The target is a Methyltransf_11 domain-containing protein, possibly just one domain of it: KCSQSAHNPPGDKLPLANNSVDFVVNSHVLEHFYDPIKTIEEWLRVVKPGGFVYMDIPHKERTFDRPRNRTTLAELIDRHSRPLAGVADAHGHHSVWITEDVLELCRHFNWTVAEWRDSDDKLGIGFTVVLKKT

The starting design is a 68-residue minibinder: MEEFDYTFGDLSVRIIVINDEDTGNLVLLIVNTKTDKKAMFIGTKEEMEYLLSDGLDPLLESAKEFLS

The two are predicted to dock like this:
């Protein structure tokens, strides 16, 4: 007899059913995924209708990403249409955003933004976007 | 995968810790054992380990309205 279960769920593919959790909170993880659109879609899949996805995201101008170019919506759509293995890299940021960039992404996909803030906490290095699943 | 029960005031939860070795992130799945309400917290391993060692009460205080 041997164990057949060796699942470590990646952040962009969770071993959870549709509509199974009441809310998702994530902090400084979205920027590590190659395909953030797929990642947000997965979070919206697992959360129940009427539930929320809270995202705390580092802001380009307030982090070590300051000298880097902002990631464009076109680039994110391109990544999503050519899916590579969803390799997240805890040491590197695949995406660099200011608050307006993530709001633009959400508008493009018609994700409902319940709340957003250009500051996230006492340190102020990130920003917050809260999605509501309709 | 690690799991344990925890009590904070009237809130009785099962906490399930899932290690995402590919990303270095941890996922905390917190289940209210009475209502079956569930919250998922995702963060870096370092941040989540701090929450597990010293930060569960503040975390649960902030989340208890949604978990109840």
């Amino acid at each position: 007899k041997c164990s057949q279960s060796a699942h470590n769920p990646p952040g962009d593919k969770l071993p959870l059913a549709n509509n199974s959790v009441d809310f998702v909170v994530n902090s400084h993880v979205l920027e590590h995924f190659y395909d953030p659109i797929k990642t947000i879609e997965e979070w919206l899949r697992v959360v129940k209708p009427g539930g929320f996805v809270y995202m705390d995201i580092p802001h380009k101008e307030r982090t070590f990403d300051r000298p880097r170019n902002r990631t464009t919506l076109a680039e994110l759509i391109d990544r999503h249409s050519r899916p590579l293995a969803g390799v997240a890299d805890a040491h590197g940021h695949h995406s660099v955003w200011i608050t307006e960039d993530v709001l633009e992404l959400c508008r493009h996909f018609n994700w409902t933004v319940a709340e957003w803030r250009d500051s996230d906490d006492k340190l102020g290095i990130g920003f917050t976007v809260v999605l509501k699943k309709t | 995968m690690e799991e344990f029960d925890y009590t904070f005031g009237d809130l009785s939860v099962r906490i399930i810790v899932i290690n995402d070795e590919d990303t270095g992130n941890l996922v905390l799945l917190i289940v209210n054992t009475k209502t079956d309400k569930k919250a998922m917290f995702i963060g870096t391993k370092e941040e989540m380990e701090y929450l597990l060692s010293d930060g569960l009460d503040p975390l649960l205080e902030s989340a208890k309205e949604f978990l109840s």

The site centers on the target's strand from F23 to S27, flanked by loops and helices. The binder's fourth strand lies alongside it, joined by backbone hydrogen bonds. All structures and effects on binding here are computed, and none has been tested experimentally. Each round modifies the baseline, the leading design at that point.

## Round 1: Positions 21, 38 and 41

What does E21Q+K38A+F41W do? The modelled interaction gets weaker. The binder's A38 keeps the contacts lysine made, and loop position 21 stays clear of the target. On the pairing strand, F41 lay against the target's F23 and V25, but tryptophan keeps only V25, and the binder shifts. Losing that aromatic contact may outweigh a new one between the binder's T23 and the target's P9.

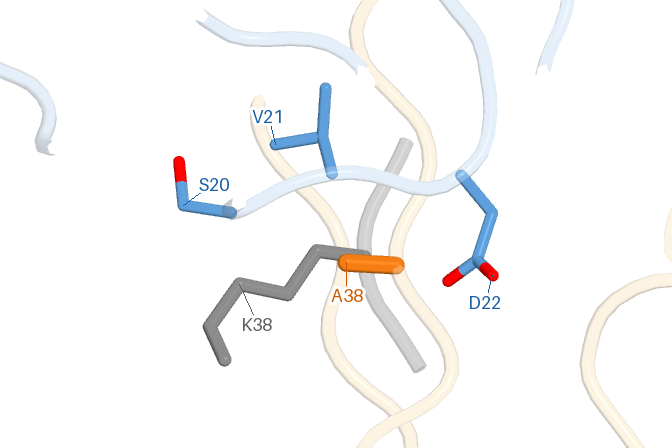
K38A near the target's S20, V21 and D22, with the old side chain gray, the new one orange and target residues blue. The close-ups each come from a single predicted structure, whose polar contacts are dashed; some don't hold up in repeat predictions, and the text doesn't count them.

## Round 2: Positions 39, 40 and 47

How does A39D+M40R+E47M fare? It is far less likely to bind, by the model, which cannot place it reliably. In the baseline, the binder's A39 meets the target's F23, M40 rests against L14 and V24, and helical E47 grazes S27. Putting charges on two hydrophobic strand contacts is a plausible cause, though no new contacts are available to confirm it.

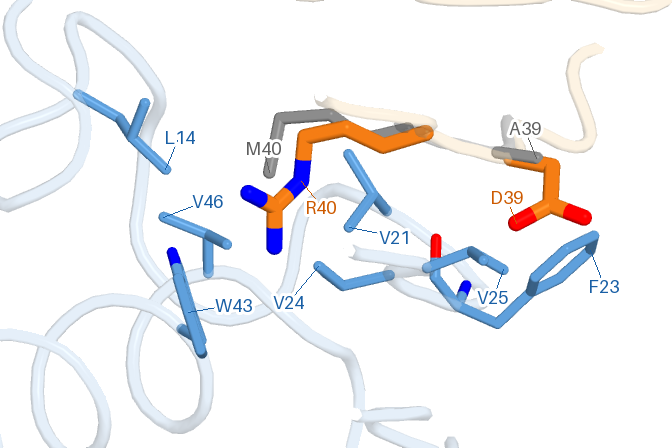
M40R and A39D laid onto the baseline pose, with the target's L14, F23 and V24 among the residues drawn.

## Round 3: Positions 21 and 38

And E21D+K38H? Predicted affinity is lower, and the binder's placement is again uncertain. Its E21 had no lasting contact to lose, while K38 lay against the target's V21 and hydrogen-bonded through its backbone to D22. Histidine may suit that acidic neighborhood less well than a flexible, positive side chain.

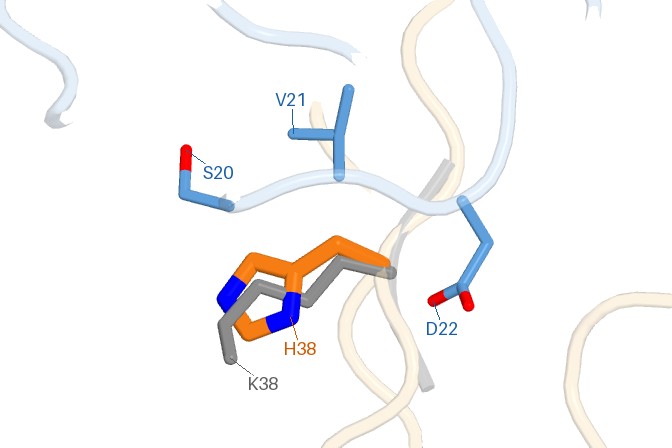
K38H beside the target's S20, V21 and D22.

## Round 4: Positions 19 and 63

Does N19F+A63R matter? The predicted binding hardly changes. The binder's position 19, on the second strand, stays out of contact. On the second helix, A63 only brushed the target's F23, whereas arginine forms a salt bridge with D121. The binder's K38 also gains a backbone hydrogen bond to F23. Exposed salt bridges often add little, because water competes for both charges.

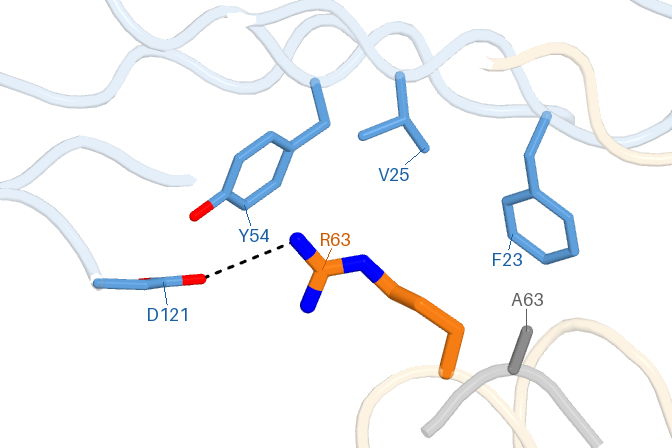
A63R with the target's F23, V25, Y54 and D121.

## Round 5: Positions 18 and 41

What comes of I18V+F41L? It is a poorer predicted binder. Neither residue at the binder's position 18 holds a contact here. L41, like tryptophan before it, keeps the target's V25 but loses F23, which suggests that shape matters here as well as hydrophobicity.

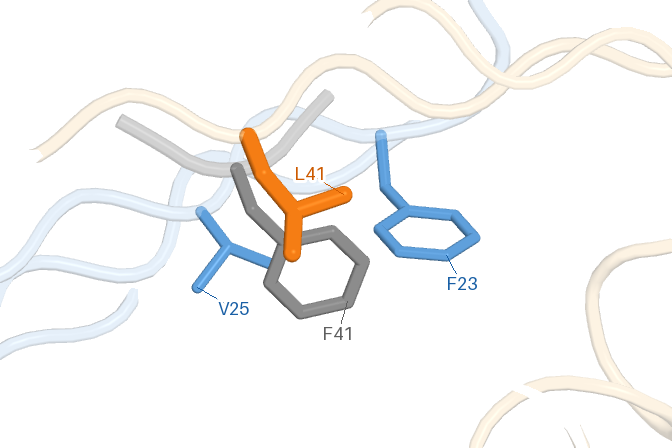
F41L next to the target's F23 and V25.

## Round 6: Positions 39, 42 and 67

What happens with A39H+I42G+L67H? The combination is predicted to destabilize the complex. Both new histidines meet the target's F23 much as their predecessors did, 67 only faintly. The binder's G42 retains the backbone hydrogen bonds to the target's V25 and S27, but gives up isoleucine's contacts with N26, V29 and W43. Leaving that patch uncovered is the likeliest cost.

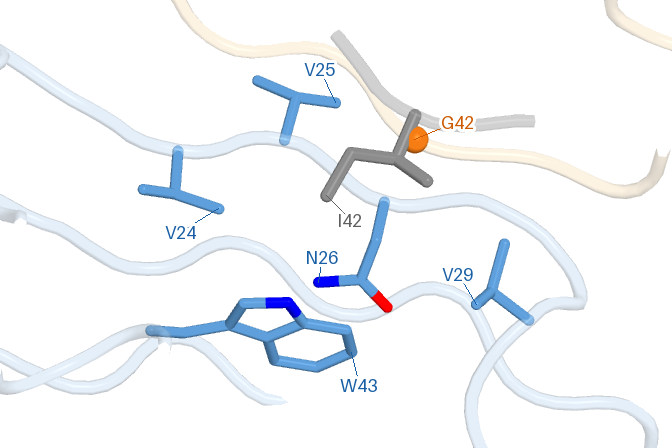
I42G facing the target's N26, V29 and W43.

## Round 7: Positions 38 and 66

Where does K38R+F66L lead? The modelled interaction gets stronger, and this becomes the baseline. The binder's R38 keeps lysine's contacts with the target's V21 and D22 and adds a backbone hydrogen bond to F23. On the second helix, L66 touches the target's F23, as phenylalanine did. Tighter strand pairing could contribute, but the same bond appeared in round 4 without a gain, and neither replacement is tested alone.

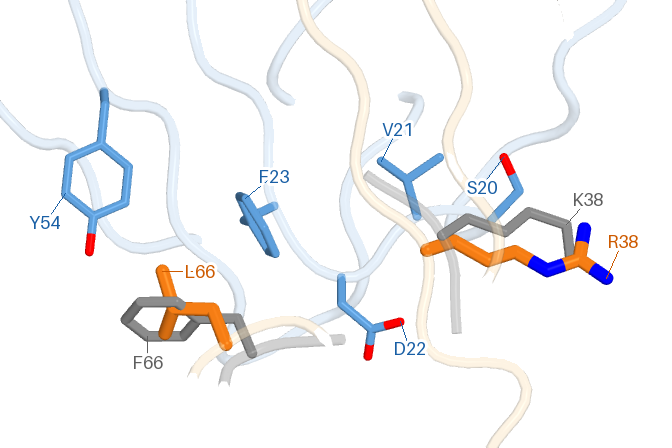
K38R and F66L with the target's V21, D22, F23 and Y54.

## Round 8: Positions 27 and 66

Does V27I+L66M make a difference? Predicted affinity stays about level, so the baseline stands. The binder's M66 reaches the target's Y54 as well as F23, and A63 also settles against F23. Meanwhile, the binder's third-strand position 27 loosens its hold on the target's L14, and I18 loses a contact it has with L14 in this baseline. The gains and losses may cancel.

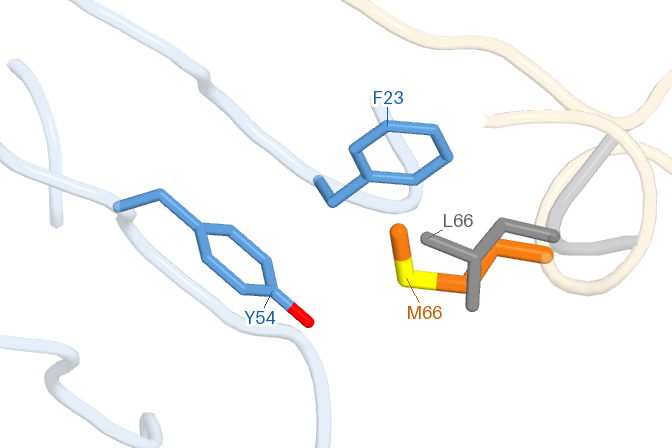
L66M beside the target's F23 and Y54.

## Round 9: Positions 42, 47 and 66

What about I42L+E47D+L66M? By the model, it is about as likely to bind as the baseline. The binder's L42 adds the target's V29 to N26 and W43, and M66 again reaches Y54. However, the binder moves, its V27 leaves the target's L14, and the shorter D47 loses a faint contact with S27. Leucine looks like a workable stand-in at 42.

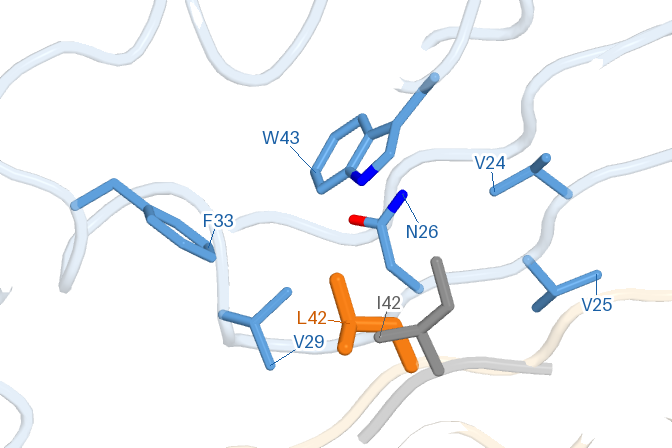
I42L with the target's N26, V29, F33 and W43.

## Round 10: Positions 39, 42 and 43

How does A39Y+I42A+G43A turn out? Predicted affinity drops. The binder's Y39 reaches the target's V25 as well as F23, but A42 loses W43, and A43 no longer skims S27. The binder repositions, pulling its I18 and V27 off the target's L14 and its F41 off F23. As in round 6, a small residue at 42 seems to leave too much hydrophobic surface bare.

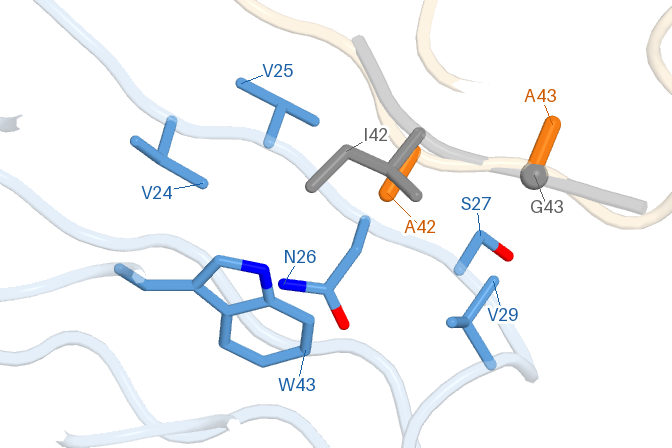
I42A and G43A near the target's N26, S27, V29 and W43.

## Round 11: Positions 39, 40 and 66

What follows from A39Q+M40V+L66F? This is a much poorer predicted binder. The binder's M40 reached the target's L16, V24 and V46, whereas the shorter, branched valine meets only V21, although its backbone still pairs. Q39 adds the target's V25, and F66 still meets F23. The binder also slides, parting its I18, K37 and F41 from the target's L14, D22 and F23, respectively. Losing methionine's reach is probably a large part of the penalty.

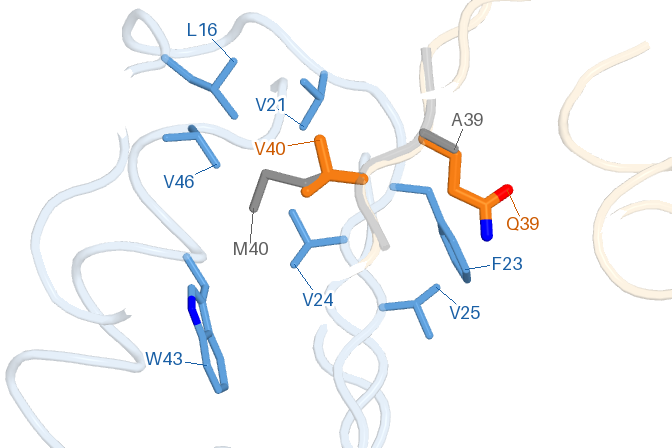
M40V and A39Q with the target's L16, V21, F23, V24, V25 and V46.

## Round 12: Positions 25, 39 and 42

What is the effect of N25T+A39G+I42F? It is predicted to stabilize the complex, and all three replacements join the baseline. The binder's F42 keeps the target's N26 and W43 and extends to V29 and F33. Other contacts fade: G39 only grazes the target's F23, third-strand T25 loses a slight touch on F33, and the binder's T23 leaves F33 while I18 and V27 draw back from L14. A broad ring covering the hydrophobic patch is the most plausible source of the gain, though it is not isolated.

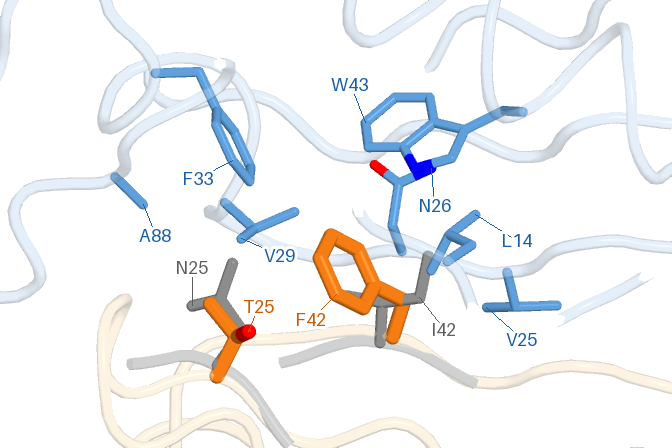
I42F and N25T with the target's N26, V29, F33 and W43.

## Round 13: Positions 41 and 47

What does F41H+E47M bring? The modelled interaction weakens. The binder's H41 holds the target's V25 but loses F23, and M47 trades a salt bridge with the target's K122, present in this baseline, for contact with H28. The binder's T25 and T44 pick up the target's F33 and A90, respectively, while F42 loses N26. Either replacement could be responsible.

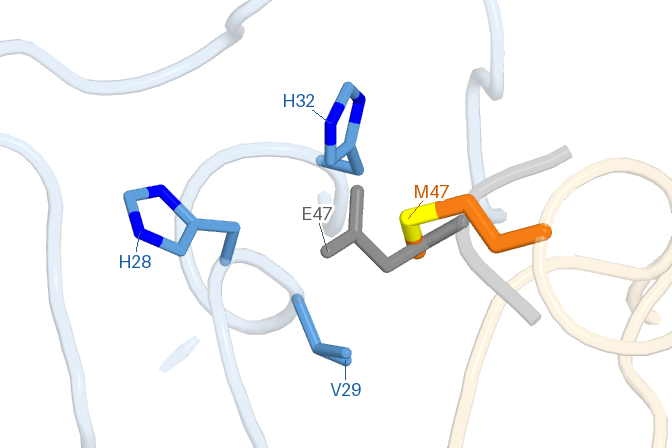
E47M near the target's H28, V29 and H32, with the old binder laid onto the new pose.

## Round 14: Positions 27, 39 and 66

How about V27F+G39L+L66Y? Predicted affinity is far lower. The binder's F27 and L39 make firmer contact with the target's L14 and F23, respectively, and F42 gains V24. But Y66 loses the contact with the target's Y54 that L66 has in this baseline, the binder's F41 and L67 lose F23, and F42 loses F33. The three larger side chains may crowd out existing contacts.

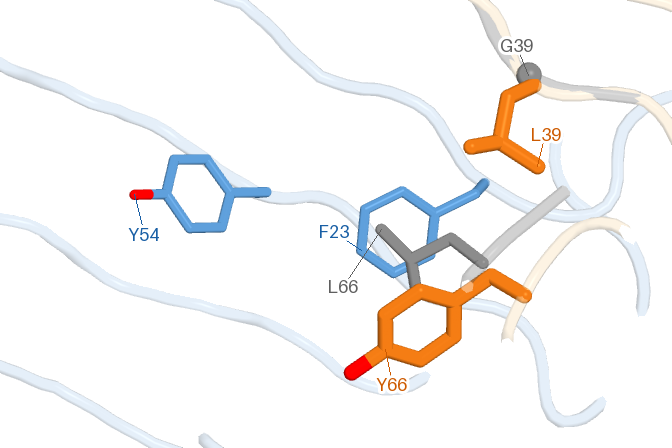
L66Y and G39L beside the target's F23 and Y54.

## Round 15: Positions 17, 20 and 22

What does V17A+D20N+D22A change? The design is more likely to bind, by the model, and becomes the baseline. None of these second-strand and loop residues held a lasting contact with the target, and afterwards only N20 brushes the target's G11. The contacts don't explain the gain. Removing two negative charges might help, but that is conjecture.

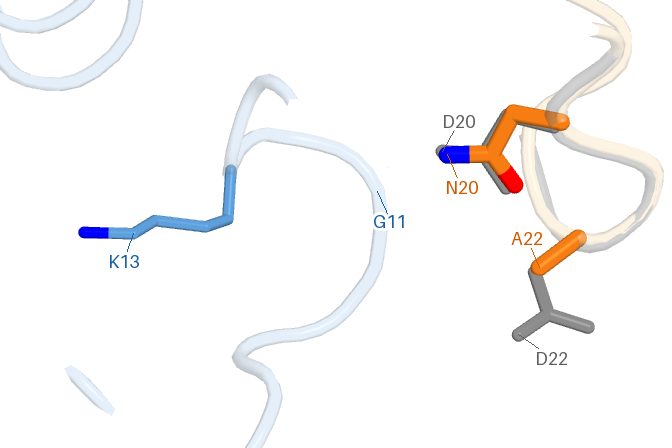
D20N and D22A near the target's G11 and K13.

## Round 16: Positions 15 and 30

Does I15V+I30V have an effect? The modelled interaction is essentially unchanged, and the baseline stays. These binder positions, on the second and third strands, make no persistent target contact before or after, so trimming a methyl group from each would be expected to matter little.

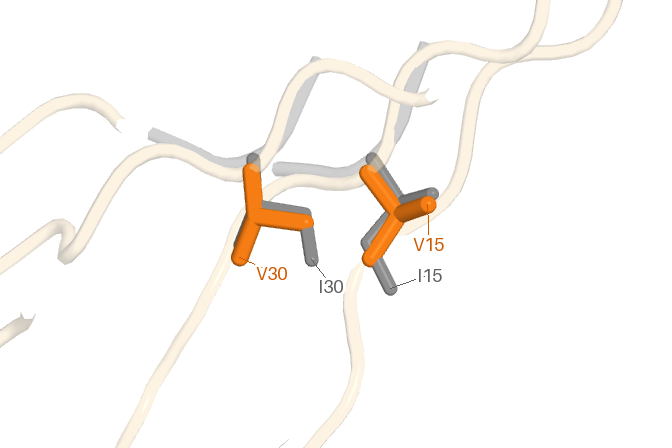
I15V and I30V, with no target residue close enough to be drawn.

## Round 17: Positions 41, 42 and 67

What results from F41Y+F42Y+L67Y? It is predicted to destabilize the complex sharply. The binder's Y41 loses the target's F23, and Y42 keeps L14, F33 and W43 but loses N26 and V29. Y67 still touches the target's F23, while the binder's T44 leaves H32. The added hydroxyls at 41 and 42 may fit poorly against these largely nonpolar surfaces.

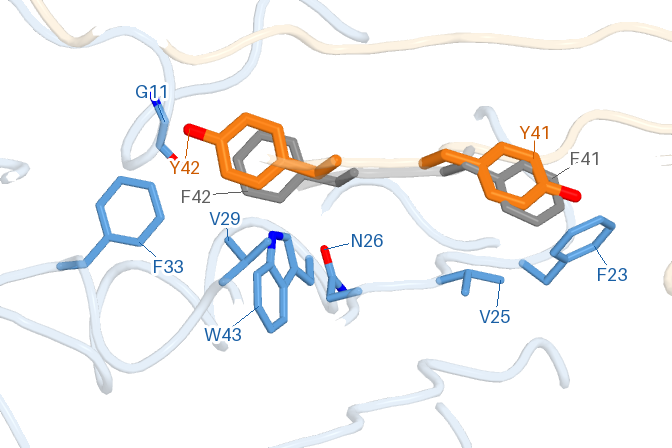
F42Y and F41Y with the target's F23, V25, N26, V29, F33 and W43.

## What this target wants

The best design is the one from round 15, carrying V17A+D20N+D22A+N25T+K38R+A39G+I42F+F66L. It is a far better predicted binder than the start, with a confidently modelled interface: MEEFDYTFGDLSVRIIAINNEATGTLVLLIVNTKTDKRGMFFGTKEEMEYLLSDGLDPLLESAKELLS

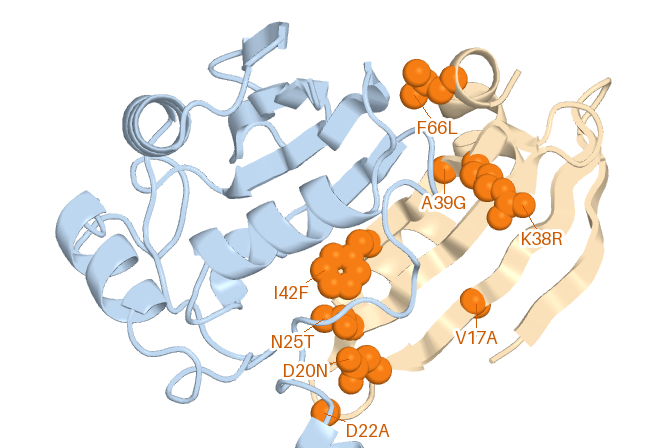
The whole final complex, with the target pale blue, the binder pale orange and side chains that differ from the start as orange spheres.

The predictions favor a binder strand that pairs with the target's backbone at D22, F23 and V25 and covers the hydrophobic surfaces on either side. At binder position 40 they favor methionine, whose long, flexible chain reaches the target's L14, L16, V21 and V24. At 41 they favor phenylalanine, since every alternative lost the target's F23. Position 42 does best with a large hydrophobe, especially phenylalanine, spanning the target's L14, N26, V29, F33 and W43.

Around that core, the model prefers arginine at binder position 38, glycine or alanine at 39, and leucine or methionine at 66, against the target's F23 and Y54. Because replacements came in groups, these preferences are inferences.

The predictions argue against charges at binder positions 39 and 40, bulk at 39, shrinking 40 or 42, and tyrosine at 41, 42 or 66. Extra peripheral contacts seem to be worth little when they disturb the central strand's fit.